Biochemist: This site mixes acids, bases and greasy side chains across helices, strands and loops, so a binder has to bury surface without stranding a charge. The target is a ParB/Sulfiredoxin domain-containing protein from Pseudomonadota, and the binder is a nanobody.

The target sequence is: MSKYAPVNIETDVDGLGSFREENQVWKVTSLIYHVKDQELEVFELPLCGINLATTVWESGDLKIKDFAKHWKRANDADLSYPVILDDDGFIMDGWHRVAKALFLGLSTIKAVRFDKTPACDYIKSD

The starting nanobody is: QVQLVESGGGSVQAGGSLRLSCAASGVTSGIALMGWFRQAPGKQREFVAAIDVGDGVPYYADSVKGRFTITRDNAKNTMYLQMDSLKPEDTAVYYCNAVQRSESDNPRDYWGQGTQVTVSS

Predicted complex (target, then binder):
Amino acid sequence: MSKYAPVNIETDVDGLGSFREENQVWKVTSLIYHVKDQELEVFELPLCGINLATTVWESGDLKIKDFAKHWKRANDADLSYPVILDDDGFIMDGWHRVAKALFLGLSTIKAVRFDKTPACDYIKSD
Amino acid sequence: QVQLVESGGGSVQAGGSLRLSCAASGVTSGIALMGWFRQAPGKQREFVAAIDVGDGVPYYADSVKGRFTITRDNAKNTMYLQMDSLKPEDTAVYYCNAVQRSESDNPRDYWGQGTQVTVSS
């Protein structure tokens, strides 16, 4: 056994996280509920149609610990679970699954898409 | 792995009540959403109710609003579905479902084996 503790790179555990657009917030638990309630059909989304120039996790310089965290999340991602798209086709949840699919050289990823984006769960004040 | 064990199913007459339980065991950290689905013979499985484990906000299908109440006992990792004013159309196998966070990358679904609910007129 090493006498030095490993550096902890685990994320918080306050649920499945959230998607934010401006001040609007959707809990991923709410998104999953809406997907299940609406019985949305899973389809194969071409990766070449995804805007990969979008910034999704970090807004500033990427630190080495942040890179390691995202690498672990992508490596642990399970591609059998579809990514969730809003009604415009923007990914609301599943970017680590997209990253894994790109790393593996796949052409498609499983997705579901809302016919109409649900109302946000709350508005976050600035 | 998460294991889900349902209990509380049975037969009652229309207008009666039942309370379903779902106990979660195994590696239960990260369970973020728990809920109930049901499947009647010859029909597709349909959503009944769910509860956000973090903030306790419940969600209900329109067909059960006002009659069913979902609650959770955090200390016991057990979810309950109180079913009141039961109707024959509530007859189905009820399945417990849990969604576990996987490093915030994707949900993992776990399913119980189901418990029969029969409502006779």

Structural biologist: Every structure and effect here comes from a prediction of the interface, not from measurement. Numbering runs sequentially along each chain, with no antibody scheme. Each step is compared with the reference, the best design so far.

Biochemist: The first step is E103L/P107N, in CDR3. Glu103 makes a backbone hydrogen bond to target Arg73, and Pro107 lies against target Ile32 and Tyr81. What happens?

Structural biologist: Computed binding goes up, and this becomes the reference. Leu103 rests on target Glu10 and Val13, while Asn107 keeps the Ile32 contact and hydrogen-bonds to target Asp93. Removing an acid near Glu10 and giving Asp93 a partner could both help.

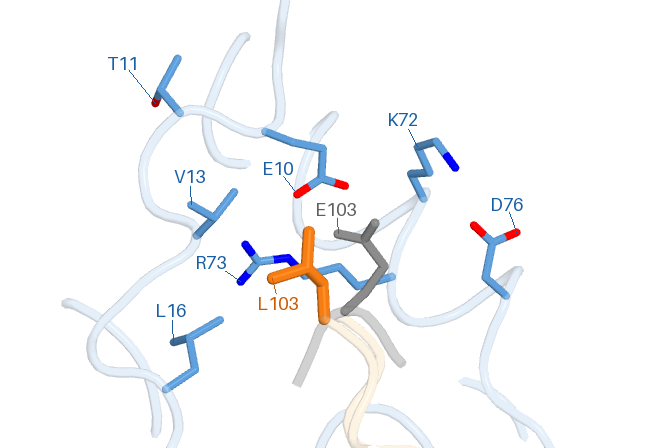
E103L near target Glu10, Val13 and Arg73, with the old side chain gray, the new one orange and target residues blue. Only one of the repeated predictions is pictured each time, with dashes for its possible hydrogen bonds; the text follows the consensus of the predictions, so the two can differ.

Biochemist: What about D52S? In CDR2, Asp52 forms a salt bridge with target Lys27 and a hydrogen bond with target Thr29.

Structural biologist: Computed binding goes down sharply. Serine only grazes Thr29, and binder Tyr59 loses its bond to Lys27. The carboxylate probably anchors this whole patch.

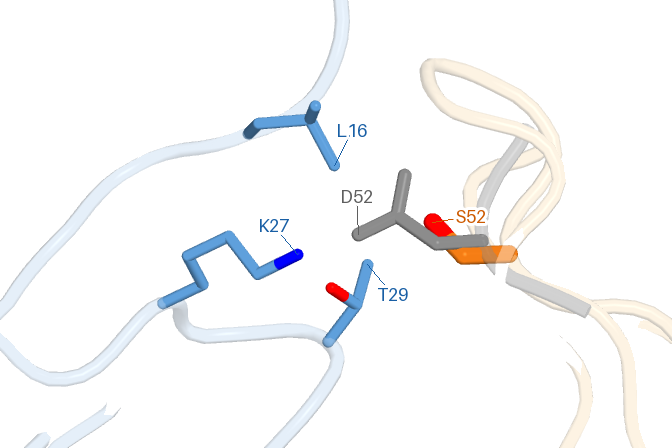
D52S beside target Lys27 and Thr29.

Biochemist: Next is R101Y, in CDR3. Arg101 pairs with target Asp93, bonds to the Leu16 backbone and touches Val28, though it lies near the target's positive Arg97.

Structural biologist: That is predicted to destabilize the complex. Tyrosine contacts Leu16 and Val28, but this apparently cannot repay the lost salt bridge and hydrogen bond.

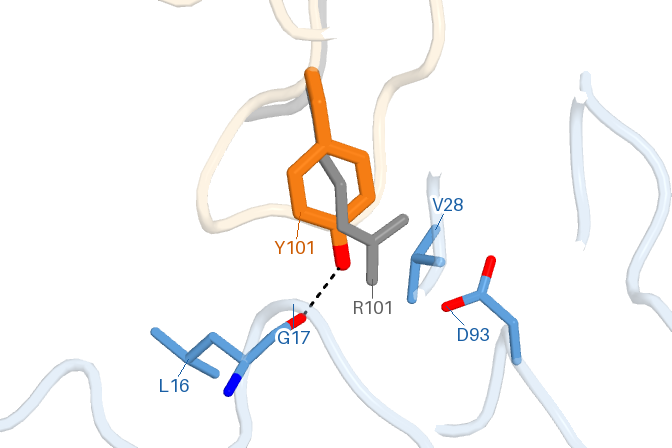
R101Y with target Leu16, Val28 and Asp93.

Biochemist: And Y59L? Tyr59, in CDR2, hydrogen-bonds to target Lys27 and leans on Ser30 and Tyr33.

Structural biologist: Computed binding goes down. Of those partners, leucine retains only Tyr33.

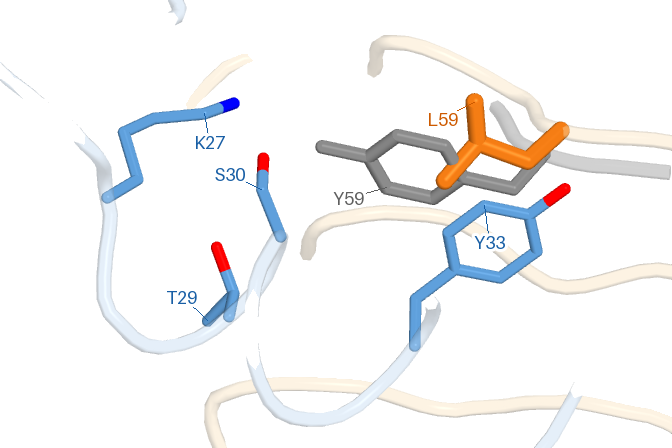
Y59L facing target Lys27, Ser30 and Tyr33.

Biochemist: What does Y59A do to the same tyrosine contacts?

Structural biologist: Computed binding is about unchanged, and the reference stays. Alanine also retains only target Tyr33, so the missing hydrogen bond cannot by itself explain leucine's penalty. The contacts leave the difference unexplained.

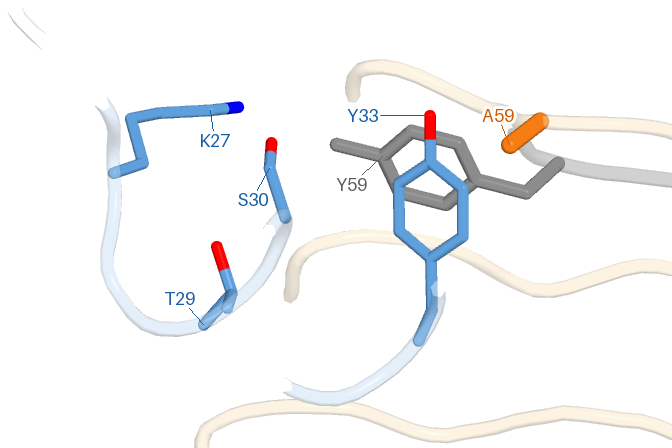
Y59A facing target Lys27, Ser30 and Tyr33.

Biochemist: Now A32I/V57T. Ala32 in CDR1 hardly reaches target Thr29, and Val57 in CDR2 just brushes target Lys27.

Structural biologist: The pair is predicted to stabilize the complex and is carried forward. Binder Ile32 settles against Thr29, and Thr57 hydrogen-bonds to Lys27. Either could be responsible.

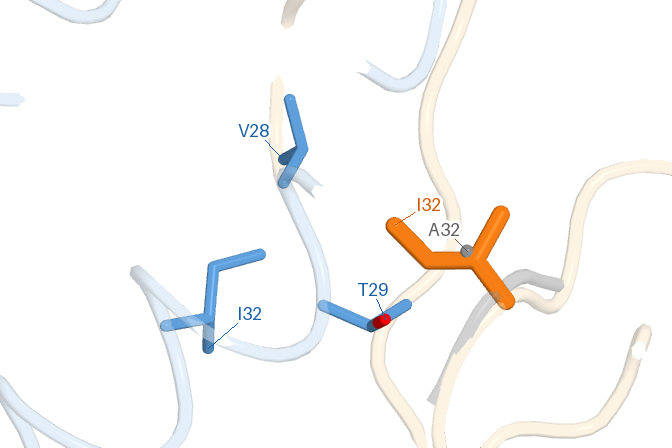
A32I near target Val28, Thr29 and Ile32.

Biochemist: T57V puts valine back in place of the threonine bonded to target Lys27. What follows?

Structural biologist: Computed binding holds roughly steady, so the reference keeps Thr57. Valine makes only glancing contact, which suggests that the bond adds little and that A32I supplies most of the preceding gain.

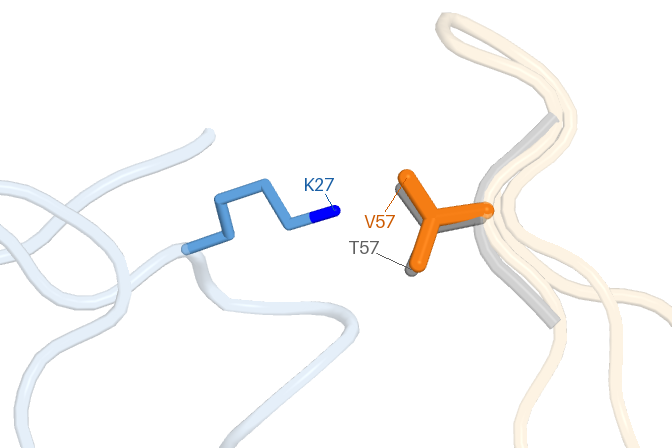
T57V beside target Lys27.

Biochemist: How about L33I/L103V? Leu33 in CDR1 sits on target Thr29 and Ile32, and Leu103 on target Glu10.

Structural biologist: There is a large drop in computed binding. Binder Ile33 scarcely meets the target helix, while Val103 trades Glu10 for target Val13 and a backbone bond to Arg73. Branching nearer the backbone may cost reach, though I cannot divide the blame.

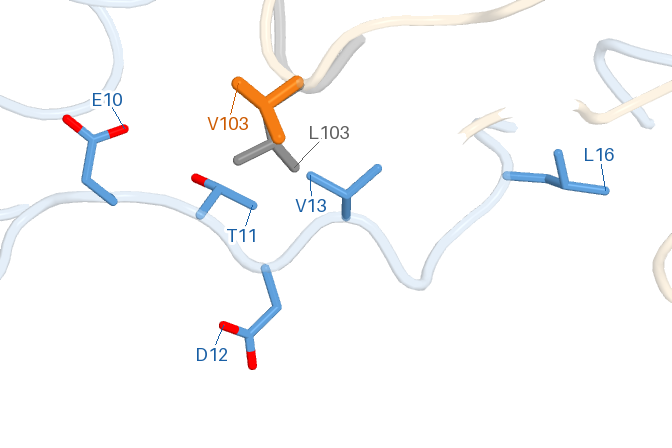
L103V near target Glu10, Val13 and Leu16.

Biochemist: Then R101E/D105E. Arg101 has its salt bridge to target Asp93, while Asp105 bonds to target His96 and, through its backbone, Arg97.

Structural biologist: Together they are predicted to destabilize the complex strongly. Glu101 merely skims target Leu16. Glu105 keeps the His96 bond but lies close to Asp93, which plausibly suffers both a lost partner and an acidic neighbour.

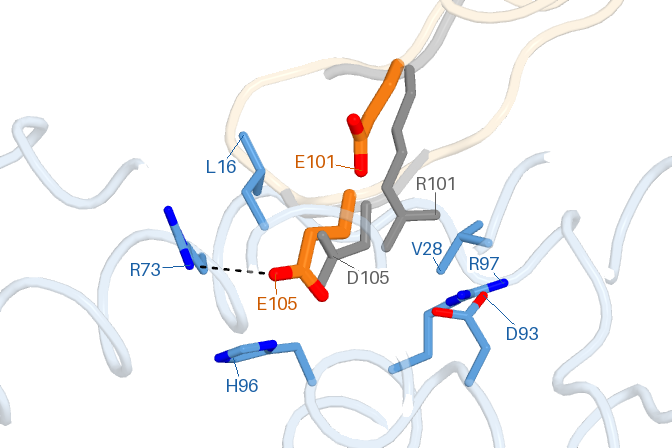
R101E/D105E around target Leu16, Asp93, His96 and Arg97.

Biochemist: And R101K/S104Q? Besides Asp93, Arg101 engages target Val28 and the Leu16 backbone. Ser104 bonds to the target's Arg73 backbone and touches Asp76.

Structural biologist: Computed binding goes down steeply. Lysine keeps the salt bridge and Gln104 finds target Glu10, but both bonds to the target backbone disappear. Preserving the charge seems insufficient here, although either mutation could be the cause.

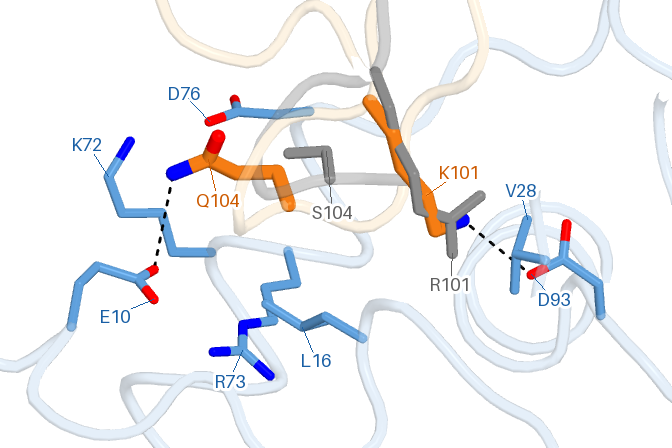
R101K/S104Q with target Glu10, Leu16, Arg73 and Asp93.

Biochemist: What of I32Y, replacing the binder isoleucine that rests on target Thr29?

Structural biologist: It is predicted to destabilize the complex severely. Tyrosine contacts target Leu16 instead, and binder Thr57, Arg101 and Ser104 each lose a hydrogen bond. The ring is probably too bulky, disturbing the neighbouring loops.

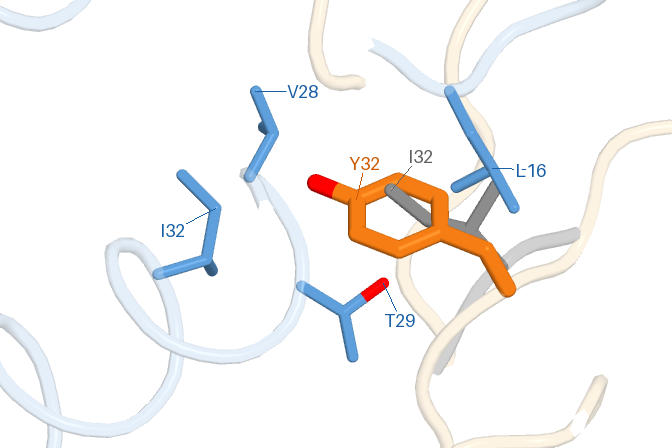
I32Y near target Leu16 and Thr29.

Biochemist: D105P removes the aspartate that bonds to target His96 and, by its backbone, to Arg97. How does it fare?

Structural biologist: Computed binding hardly moves, and the reference stands. Proline preserves the backbone bond and nestles against target Leu16 and His96, perhaps offsetting the lost side-chain bond.

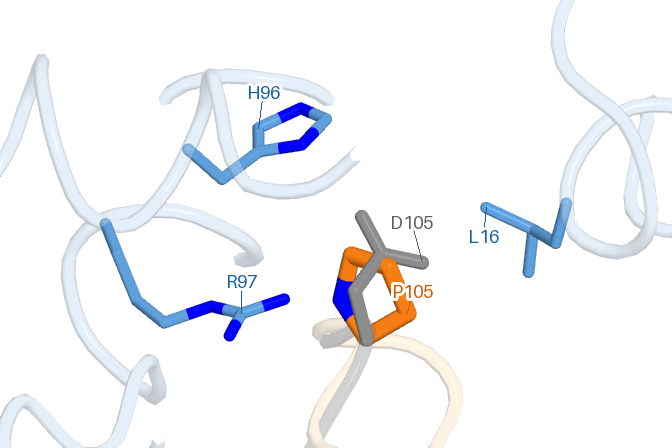
D105P with target Leu16, His96 and Arg97.

Biochemist: Next, L33Q alters the binder leucine lying across target Thr29 and Ile32.

Structural biologist: Computed binding goes down. Glutamine bonds to the Thr29 backbone but gives up the packing, which suggests that this spot prefers a nonpolar side chain.

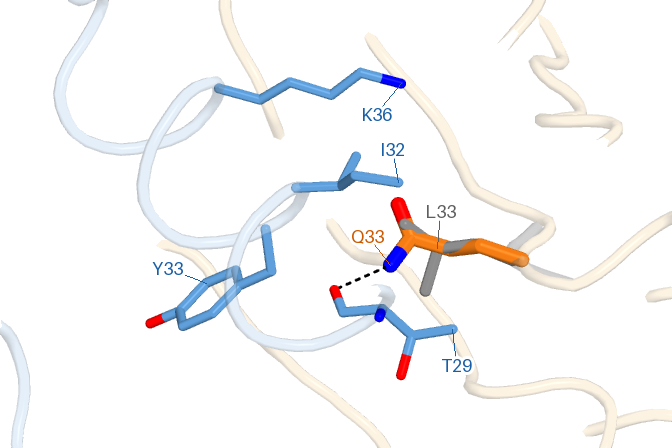
L33Q beside target Thr29 and Ile32.

Biochemist: And N106D? In CDR3, Asn106 bonds to the backbone of target Asp76 and Asp78 and contacts Ala77 and Tyr81.

Structural biologist: This is predicted to stabilize the complex, giving a new reference. Aspartate loses the Asp76 bond but keeps the rest and adds a salt bridge to target Arg97. It likely gains by supplying a complementary charge in nearly the same shape.

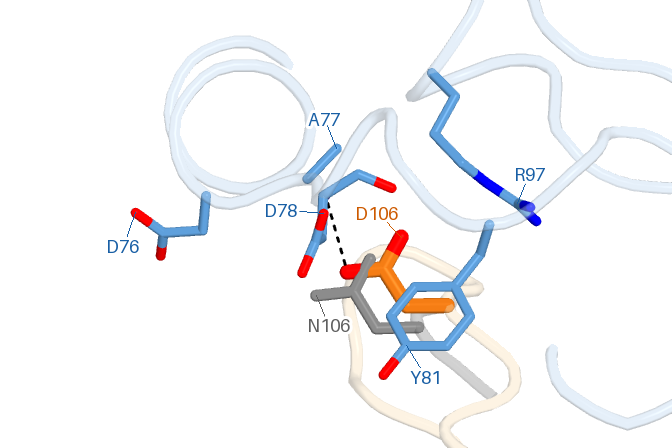
N106D among target Asp76, Asp78, Tyr81 and Arg97.

Biochemist: What about R101G/N107K? Arg101 contacts target Val28 and Asp93, while Asn107 touches target Ile32 and also bonds to Asp93.

Structural biologist: Computed binding goes down a long way. Glycine makes no lasting contact. Lys107 takes over the Asp93 salt bridge, still near target Arg97, but a charge supplied from there apparently does not replace the original pair.

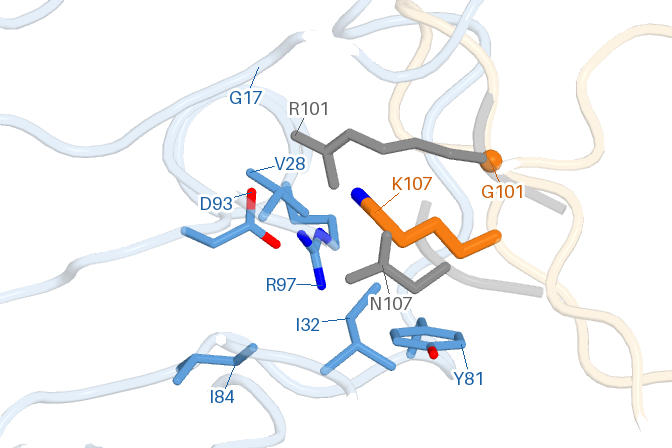
R101G/N107K around target Val28, Ile32, Asp93 and Arg97.

Biochemist: Then N107A/R108P, changing that Asp93 partner along with Arg108, which lies on target Tyr81.

Structural biologist: The complex is predicted to be greatly destabilized. Ala107 loses the hydrogen bond and only brushes target Ile32 and Tyr81, while Pro108 still contacts Tyr81. The missing bond, proline's backbone constraint or both could be responsible.

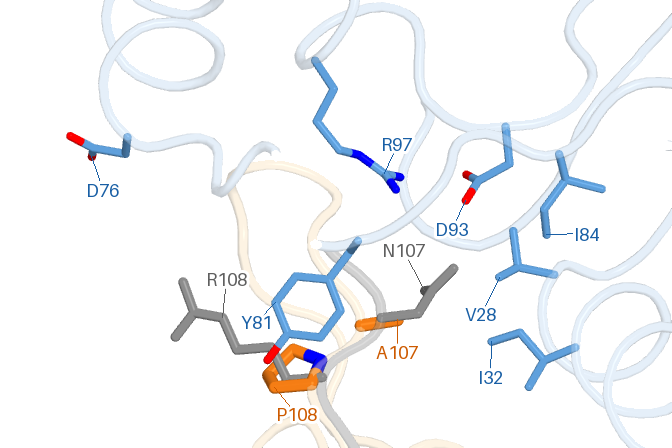
N107A/R108P near target Ile32, Tyr81 and Asp93.

Biochemist: And D52W/D109Q? Asp52 pairs with target Lys27, and Asp109 in CDR3 with target Lys36.

Structural biologist: Computed binding goes down drastically. No reliable arrangement of the complex emerges, so I cannot describe new contacts. Removing two salt bridges while inserting a large ring is a plausible cause.

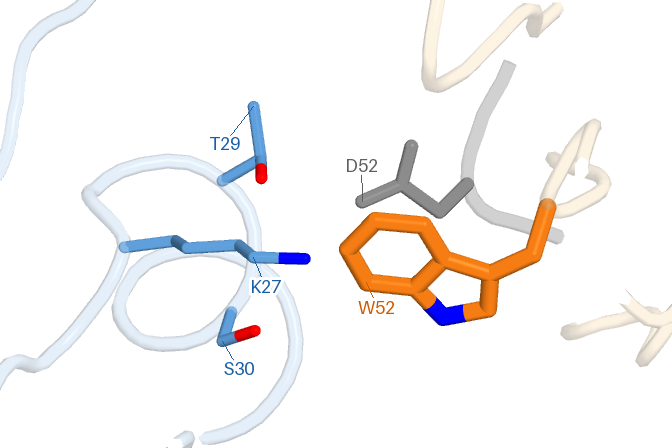
D52W near target Lys27, Thr29 and Ser30.

Biochemist: What does S104R/R108K do? Ser104 bonds to the target's Arg73 backbone and touches Ala77, and Arg108 rests on target Tyr81.

Structural biologist: It is predicted to destabilize the complex markedly. Arg104 contacts target Asp76 but loses the backbone bond, while Lys108 stays on Tyr81 and adds a hydrogen bond. I suspect that position 104 suits a small residue, but neither mutation is isolated.

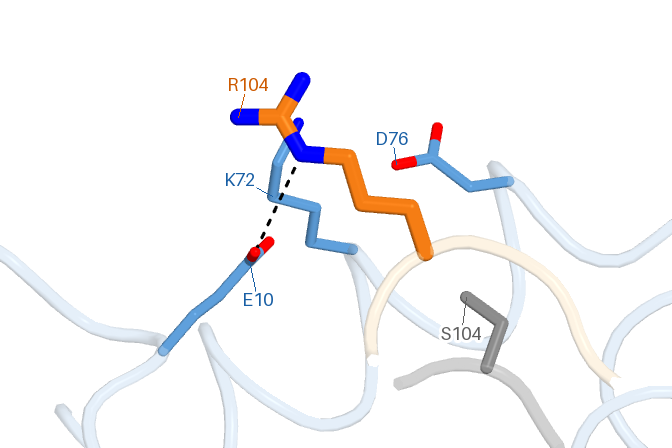
S104R near target Glu10, Lys72 and Asp76, with the old binder laid onto the new pose.

Biochemist: Which design is best overall?

Structural biologist: The one carrying A32I/V57T/E103L/N106D/P107N. Its computed binding is far above the start, and its interface is confidently predicted.

Its sequence is: QVQLVESGGGSVQAGGSLRLSCAASGVTSGIILMGWFRQAPGKQREFVAAIDVGDGTPYYADSVKGRFTITRDNAKNTMYLQMDSLKPEDTAVYYCNAVQRSLSDDNRDYWGQGTQVTVSS

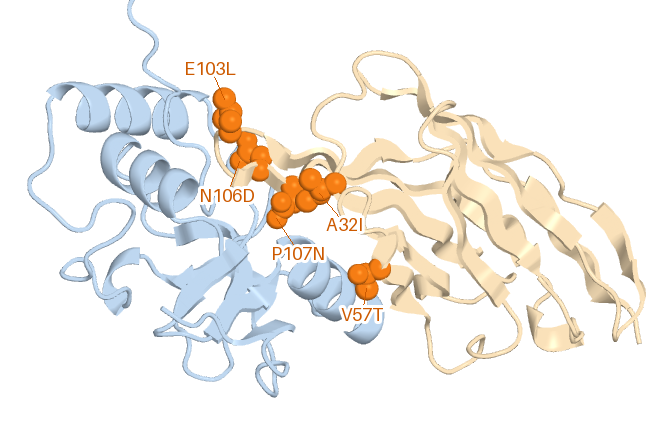
The whole final complex, with the target pale blue, the binder pale orange and side chains that differ from the start as orange spheres.

Biochemist: So what does this target want from a binder?

Structural biologist: The predictions favor well-placed charges: binder Asp52 at target Lys27, Arg101 at Asp93, and Asp106 at Arg97. They also favor aliphatic residues, binder Ile32 and Leu33, over the helix bearing target Thr29. Binder Leu103 and Asn107 are favored as a pair, the asparagine giving Asp93 another partner. A small Ser104 and the bridge from Asp109 to target Lys36 look worth keeping, though neither is changed alone.

There is more freedom at binder position 57, which accepts valine, and 105, which accepts proline; 59 tolerates alanine but not leucine. The predictions argue against removing the acid at 52, replacing Arg101, putting tyrosine at 32, or trading the packing at 33 for a polar contact.